Designing a minibinder against a PAC2 family protein

The target is a PAC2 family protein from unclassified Candidatus Bathyarchaeota.

Target sequence: MESIIMGEELKIEKAVRPRSSVMIVGLSGWGNAGEVSTFTVRYLIDKLGAERIGEVSSEGFYNYQIQRPIVSIKGGVIESYNPPTNELYYCEGKAGGDGEISLILLLGSEPHLNWPRYAQTLLKLAERLNVKRIYTIGGYLADVDHESEPHITATTNNSNLTEELKRAGVKLTDYTGPTSIYSEVLWQAKRRGLDVISLWCAVPIYVRGPYPKAAYHVLRKLLHLIGINLDLRDLKRKAASSEVQITAEAMSDPELRRLVESLRRQRALLEKEPSYMV

Starting binder sequence: SSERRFVELIRYVIRKSPGFSREELYNLVFYARFLLNRYSSDGDPEFRAELEEILEELRRMIRERRRH

Predicted starting complex, target first:
């Protein structure tokens, strides 16, 4: 009777048994401005050669009238049917400070429904796979320019982690308001004694499509916190190329150029901190 | 002021909207709603009215793109 809550929500195709792991979560939706959340996790999956090990079932978590499945039809015949997905990937042990750390990577879509059950599903998986910490990745639109180094903010469910975060150079937030699914995970994990850190990066409101600069800077903080070294020169190059294109677009549109210059003046005067979300 | 800049940025983006994805439009809605909530008691009433107008326009654009 209660199987949909406990076992049916996880479809594991390949059993793995890490001694110690970290879970990294990237979801589309609220926290995916500039595609920072999904781009960062996809980059890691590809860079590490992570292997798909299963998925979280989409049943009960999505309203298909809000987020319709995508079909492909050729000559009147359906060829594909793609609802929102939550794919799980695994990368076996990387060298770290205290030994090997395996990575569990979740790439998916923010659920519309049953947030407590979704969080419980992730946390049960985390316990099974010996996850020592969960990181969630987010991006939000803000009144910042594309030329500055983006600030990385964090939230956590454990006050004992705040000094570690400050030393890593991330800003701790004060916030009251609406939230992503990530806060459900933070809250429920606290009751299970599992630490969660949610990393966030501001994305200029005028940026279109993926914003590799934010992904690069978020990933640098993430890897530092995990204690893994990874060559990010390809991502750094993508970030630089993207910045050149955004600058060219701004220069070709006098209205955008004026708005960007206004943002530069705000930053130079240090009159206000950027807005942020969780 | 910061309030004027927010409105100018959002309106600029809306004018360029034919190239925006549905997710991008939702993120603009989230940002506008965040601003409306943040400035609900301290903000200029004209600014809040402009944000409400922007929200209604964004929601219409999202609805129009559902048919794809």
């Amino acid at each position: 009777m209660e199987s949909i809550i406990m076992g049916e929500e996880l479809k594991i195709e390949k059993a793995v048994r890490p001694r110690s792991s970290v879970m990294i979560v990237g979801l589309s939706g609220w926290g995916n401005a500039g595609e920072v959340s999904t781009f960062t996790v996809r980059y890691l999956i590809d860079k590490l050669g992570a292997e798909r090990i299963g998925e979280v079932s989409s049943e009960g978590f999505y309203n298909y009238q809000i987020q319709r499945p995508i079909v492909s039809i050729k000559g009147g015949v359906i060829e594909s049917y793609n609802p929102p997905t939550n794919e799980l990937y695994y990368c076996e042990g990387k060298a770290g400070g205290d030994g090997e750390i395996s990575l569990i990577l979740l790439l998916g879509s923010e659920p519309h429904l049953n947030w407590p059950r979704y969080a419980q599903t992730l946390l049960k998986l985390a316990e099974r796979l010996n996850v020592k910490r969960i990181y969630t990745i987010g991006g939000y639109l803000a009144d910042v320019d594309h030329e500055s180094e983006p600030h990385i903010t964090a939230t956590t469910n454990n006050s004992n982690l705040t000094e570690e975060l400050k030393r890593a150079g991330v800003k701790l937030t004060d916030y009251t308001g609406p939230t992503s699914i990530y806060s459900e995970v933070l809250w429920q994990a606290k009751r299970r004694g599992l630490d969660v850190i949610s990393l966030w990066c501001a994305v200029p409101i005028y940026v279109r499509g993926p914003y590799p600069k934010a992904a690069y800077h978020v990933l640098r903080k993430l890897l530092h916190l995990i204690g893994i070294n990874l060559d990010l020169r390809d991502l750094k190059r993508k970030a630089a190329s993207s910045e050149v294109q955004i600058t060219a677009e701004a220069m070709s549109d006098p209205e955008l150029r004026r708005l960007v210059e206004s943002l530069r003046r705000q930053r130079a005067l240090l009159e206000k901190e950027p807005s942020y979300m969780v | 002021s910061s309030e004027r800049r927010f409105v100018e940025l959002i309106r600029y983006v809306i004018r360029k909207s034919p190239g925006f994805s549905r997710e991008e439009l939702y993120n603009l809605v989230f940002y506008a709603r965040f601003l409306l909530n943040r400035y609900s008691s301290d903000g200029d009433p004209e600014f809040r009215a402009e944000l409400e107008e922007i929200l209604e326009e964004l929601r219409r654009m999202i609805r129009e793109r559902r048919r794809h």

All structures and binding effects here are computed, not measured, and may be mistaken.

1. S21D makes the binder less sticky toward the target in the prediction. Ser21, in the loop between the binder's first two helices, only grazes target Arg208, and aspartate makes no lasting contact despite its complementary charge. Binder Arg5 also loses touch with target Leu263. The contacts leave the cause unclear, and the starting design remains the parent sequence.

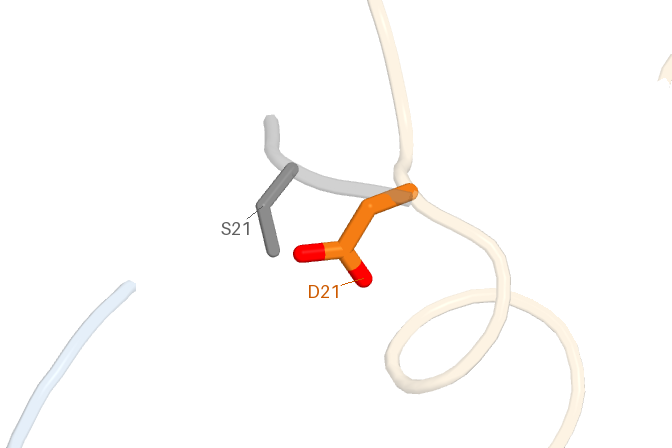
S21D, with no target residue near enough to draw; close-ups show the old side chain in gray, the new one in orange and target residues in blue. In every panel, a dashed line is a polar contact in that particular model; the text goes by what most predictions agree on, which may be fewer bonds.

2. With Y31F in place, the binder is expected to bind about as well as before. Tyr31, on the binder's second helix, lies against target Leu141, Ala142 and Ile205. Phenylalanine keeps the two larger hydrophobic partners, which suggests that the ring matters more than the hydroxyl in this setting. Tyrosine stays.

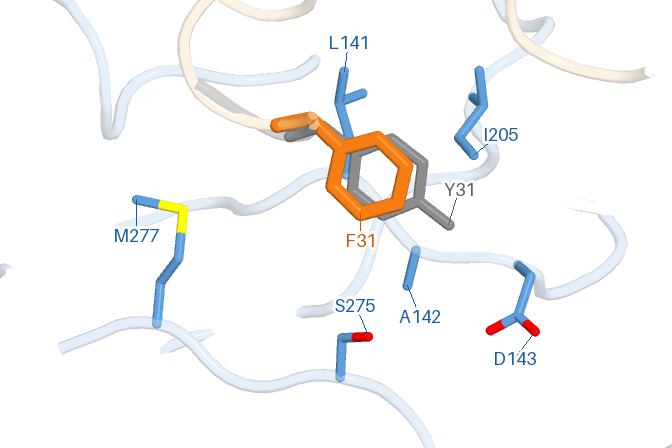
Y31F with target Leu141, Ala142, Asp143, Ile205, Ser275 and Met277.

3. The predicted effect of F20Y is to weaken binding. Either ring at this binder loop position rests against target Arg208, so the added hydroxyl gains no partner. Farther away, binder Arg5 trades its salt bridge with target Asp143 for a hydrogen bond to Ser262. Nothing local clearly explains the decline, and the edit is dropped.

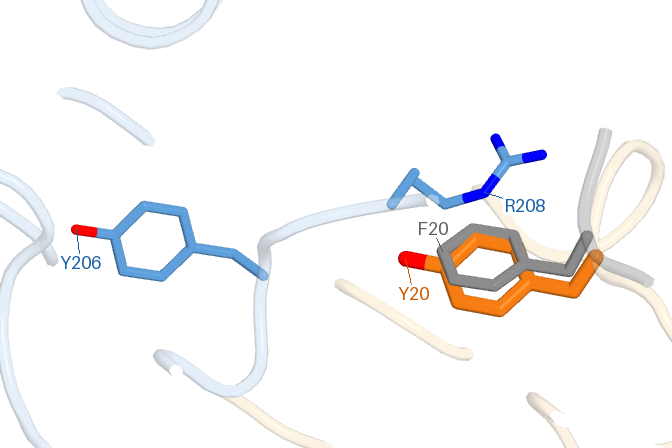
F20Y with target Tyr206 and Arg208.

4. F30Y against the parent sequence is a tie in computed binding. Both rings, on the binder's second helix, lean on target Trp30. This aromatic pairing appears to tolerate a hydroxyl without benefiting from it, so phenylalanine is retained.

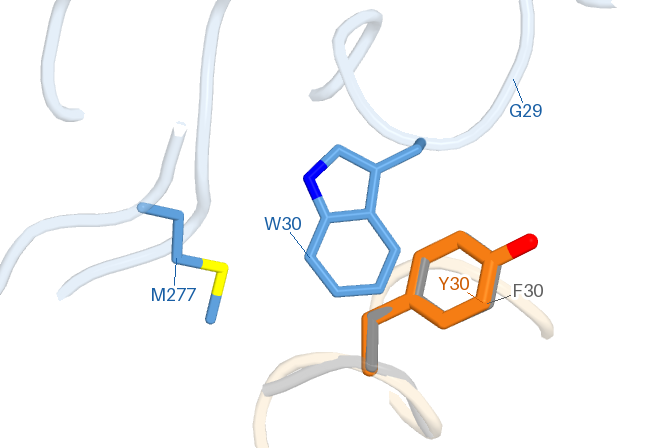
F30Y with target Gly29, Trp30 and Met277.

5. Next is R5S, which leaves modelled binding about the same. Arg5, on the binder's first helix, forms a salt bridge with target Asp143, lies along Ser262, Leu263 and Gln266, and hydrogen-bonds to Gln266. Serine keeps only a hydrogen bond to Gln266. The arginine evidently contributes less than its many contacts suggest, but serine offers no gain and is not adopted.

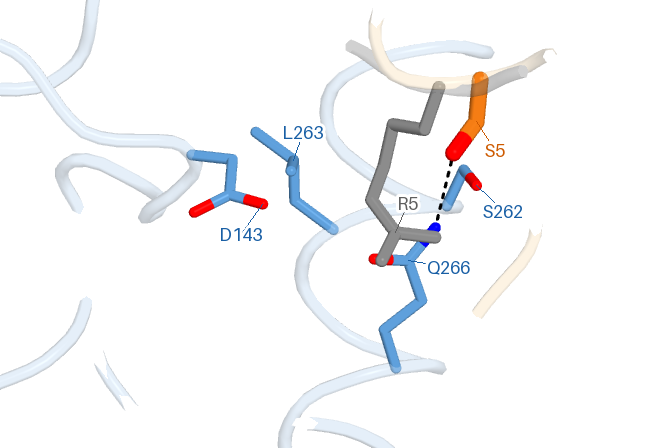
R5S with target Asp143, Ser262, Leu263 and Gln266.

6. R15L is predicted to impair binding. Arg15, late in the binder's first helix, forms a salt bridge with target Glu255, whereas leucine finds no stable partner. Leaving that acidic residue without a replacement partner may be the cost, although leucine itself could also be a poor fit. Arginine stays.

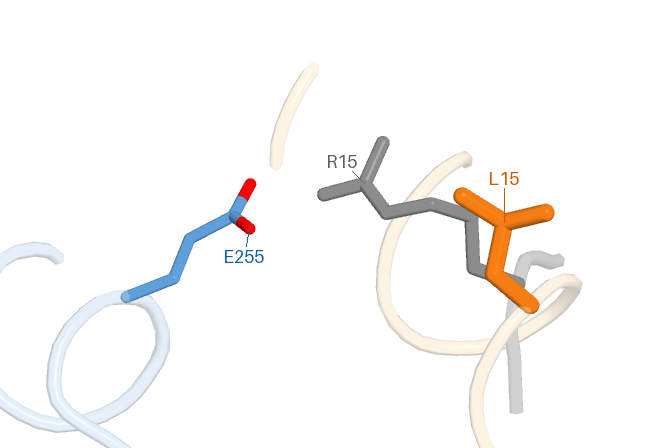
R15L with target Glu255.

7. I10V leaves the modelled binder far less sticky toward the target. Isoleucine and valine on the binder's first helix both merely brush target Ile205. Other contacts shift, and the losses include binder Tyr31 against target Leu141, the Arg5 salt bridge to target Asp143, and the Glu24 hydrogen bond to the backbone of target Gly209. The smaller side chain may give the binder's helices less support, disturbing how they meet the target. The edit is discarded.

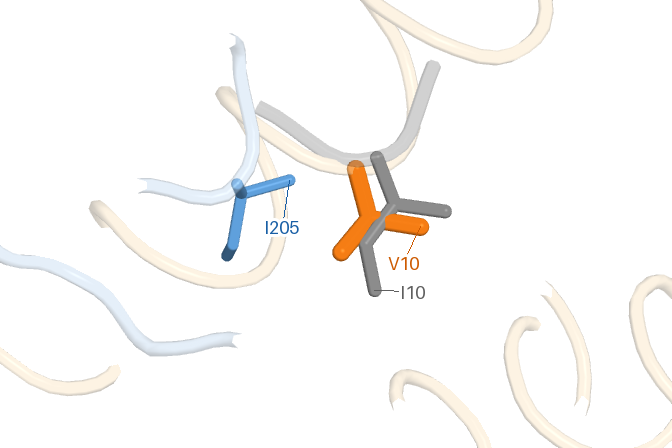
I10V with target Ile205.

8. With L28A, the binder is expected to bind much worse. Leu28, on its second helix, sits against target Leu141, which alanine hardly reaches. Binder Val13 also loses contact with target Tyr206. Shortening the side chain probably leaves a gap at this hydrophobic patch, so leucine is kept.

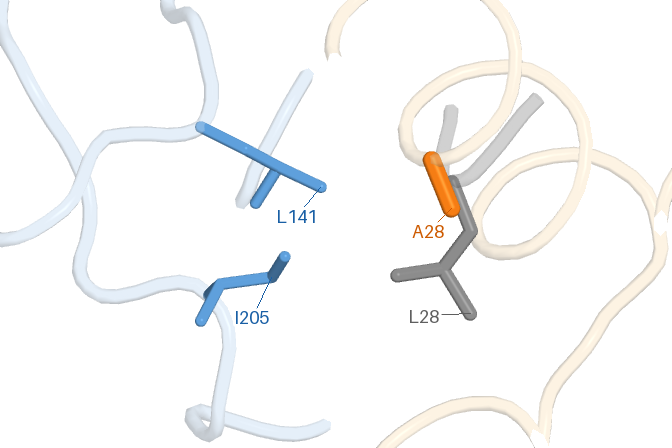
L28A with target Leu141 and Ile205.

9. What I10F does to predicted binding is strengthen it. Where the binder's isoleucine only skims target Ile205, phenylalanine makes firm contact, and binder Tyr31 gains a hydrogen bond to the backbone of target Asp143. Together with the valine result, this suggests that position 10 needs enough hydrophobic bulk to fill the space beside Ile205. This variant becomes the parent sequence.

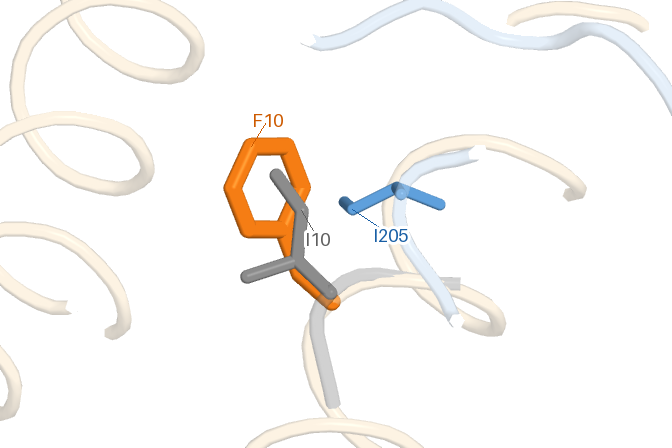
I10F with target Ile205.

10. K16R and the parent sequence come out level in computed binding. Lys16, at the end of the binder's first helix, makes only glancing contact with target Asp253 and Glu255. Arginine forms a salt bridge with Asp253, but binder Ser17 and Glu24 stop lying against target Arg208. These changes may offset each other, and lysine stays.

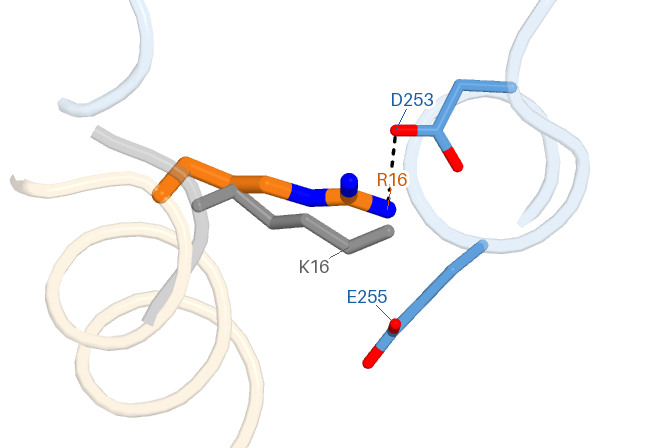
K16R with target Asp253 and Glu255.

11. Next comes S2R, which helps binding in the model. Ser2, at the start of the binder's first helix, scarcely reaches target Glu271. The longer, positively charged arginine forms a salt bridge with target Asp143 and rests against Gln266. These additions seem to outweigh the contacts that binder Tyr31 and Phe34 lose with target Tyr276. The parent sequence now carries S2R/I10F.

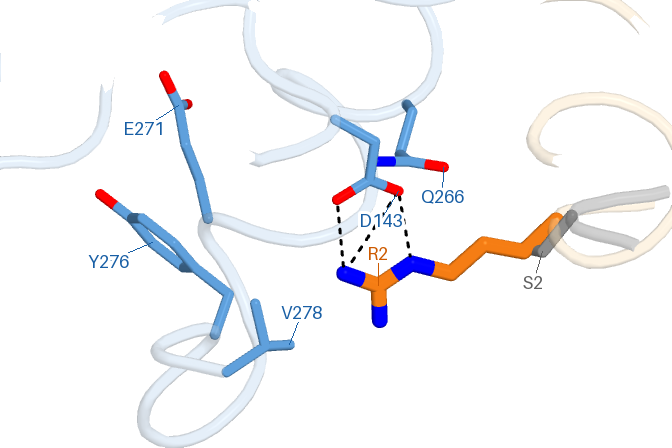
S2R with target Asp143, Gln266, Glu271, Tyr276 and Val278.

12. N27H is predicted to make little difference to binding. Asn27, on the binder's second helix, touches target Ala33 and Leu141. Histidine keeps both, reaches Asn32 and hydrogen-bonds to the Gly29 backbone. However, binder Arg22 loses its hydrogen bond to the backbone of target Ile66, and binder Glu23 and Glu24 give up some close contact. The larger ring appears to redistribute interactions without a net gain, and it is not carried forward.

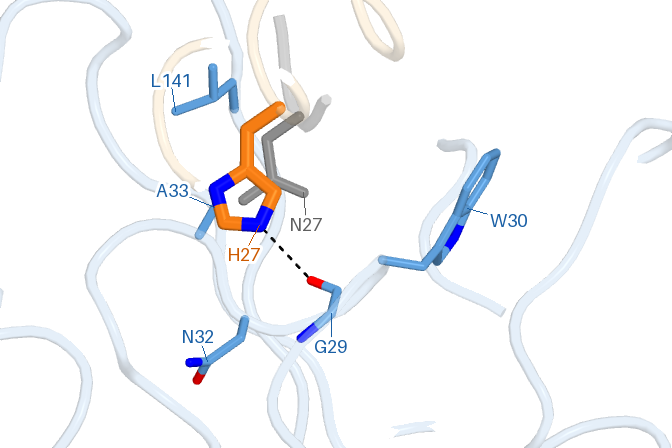
N27H with target Gly29, Trp30, Asn32, Ala33 and Leu141.

13. R5L makes the modelled binder neither more nor less sticky toward the target. In the current parent sequence, Arg5 runs along target Ser262, Leu263 and Gln266, hydrogen-bonding to the serine and glutamine. Leucine still touches Ser262 and Leu263 but cannot form those bonds. As with serine earlier, the position seems permissive. The parent sequence is unchanged.

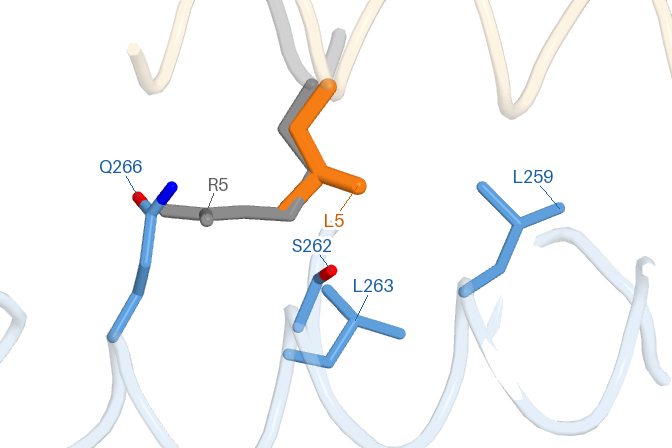
R5L with target Leu259, Ser262, Leu263 and Gln266.

14. With K16R, now on the S2R/I10F background, the binder is again expected to bind about the same. Arginine once more turns lysine's faint contacts into a salt bridge with target Asp253, and binder Tyr31 and Phe34 regain target Tyr276. The bridge apparently adds little, perhaps because water competes for the charged groups. Lysine is retained.

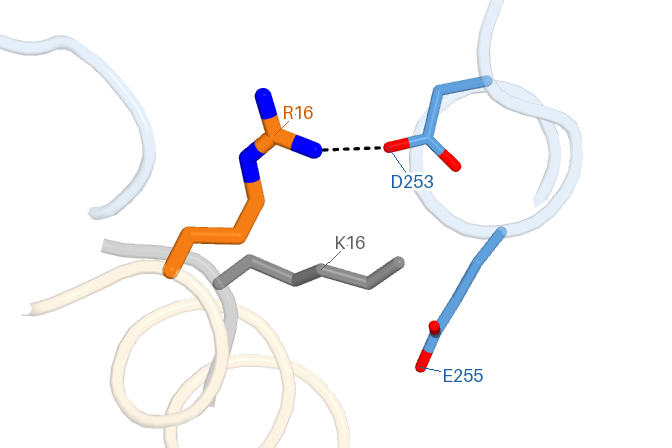
K16R with target Asp253 and Glu255.

15. F34E leaves predicted binding essentially as it is. Phe34, farther along the binder's second helix, lies against target Tyr175, which glutamate only grazes. That a charged side chain can replace the ring suggests this contact carries little weight. The edit is not kept.

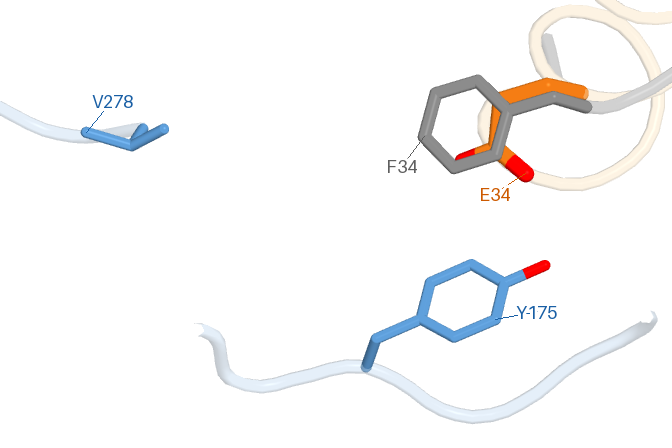
F34E with target Tyr175 and Val278.

16. Between E23I and the parent sequence, the computed binding advantage goes to the parent sequence. Glu23, early in the binder's second helix, fits against target Gly29 and Asn32, hydrogen-bonding to the glycine backbone and to the asparagine. Isoleucine can make neither bond and keeps only a slight touch on Gly29. This polar site probably needs a hydrogen-bonding partner, and glutamate stays.

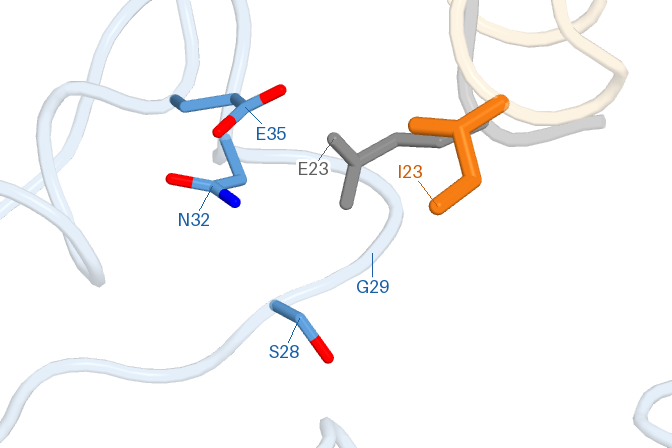
E23I with target Ser28, Gly29, Asn32 and Glu35.

17. Then there is R15Y, which does not appreciably change modelled binding. Like leucine, tyrosine gives up the salt bridge to target Glu255 and makes no lasting contact. This time, binder Lys16 pairs with Glu255, and the backbone of binder Pro18 hydrogen-bonds to target Arg208. That compensation may explain the difference from R15L, though the parent sequences also differ. Arginine is retained.

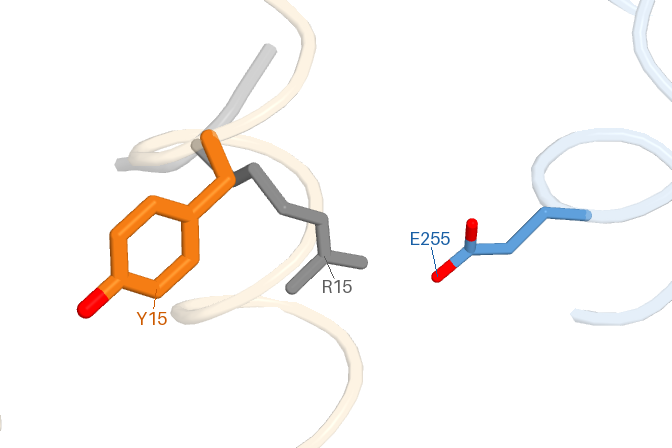
R15Y with target Glu255.

The best design overall is S2R/I10F. Its predicted binding is far better than that of the starting design, and its interface is modelled with confidence.

Final binder sequence: SRERRFVELFRYVIRKSPGFSREELYNLVFYARFLLNRYSSDGDPEFRAELEEILEELRRMIRERRRH

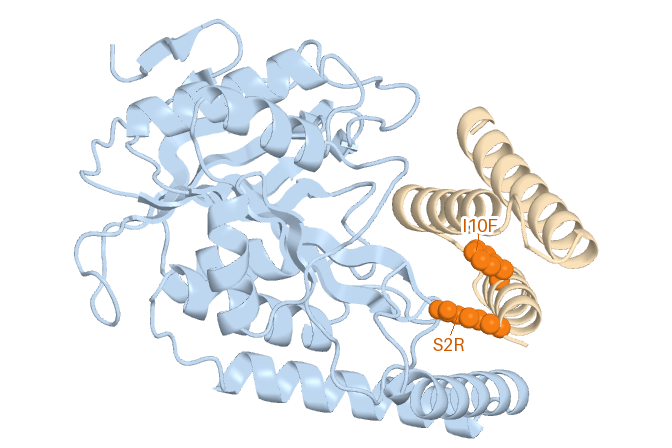
The final complex, with the target in pale blue, the binder in pale orange and the side chains changed from the start as orange spheres.

The predictions favor a well-filled hydrophobic center over target Leu141 and Ile205, covered by binder Phe10, Leu28 and an aromatic ring at position 31. Binder Leu9, Tyr12 and Val13 extend this surface toward target Tyr206, Leu256, Leu259 and Leu263, though their individual contributions are untested. Around the center, the predictions favor a long basic side chain at position 2 for target Asp143, glutamate at 23 for target Gly29 and Asn32, and a basic residue within reach of target Glu255. Binder positions 5 and 34 accept quite different side chains, while the tested swaps at 16, 27 and 30 bring no expected gain.

The edits to avoid most, by these predictions, are those that shrink binder positions 10 or 28. Isoleucine at 23 and leucine at 15 are also disfavored, and the loop beside target Arg208 fares better with Phe20 and Ser21 than with tyrosine and aspartate in their places.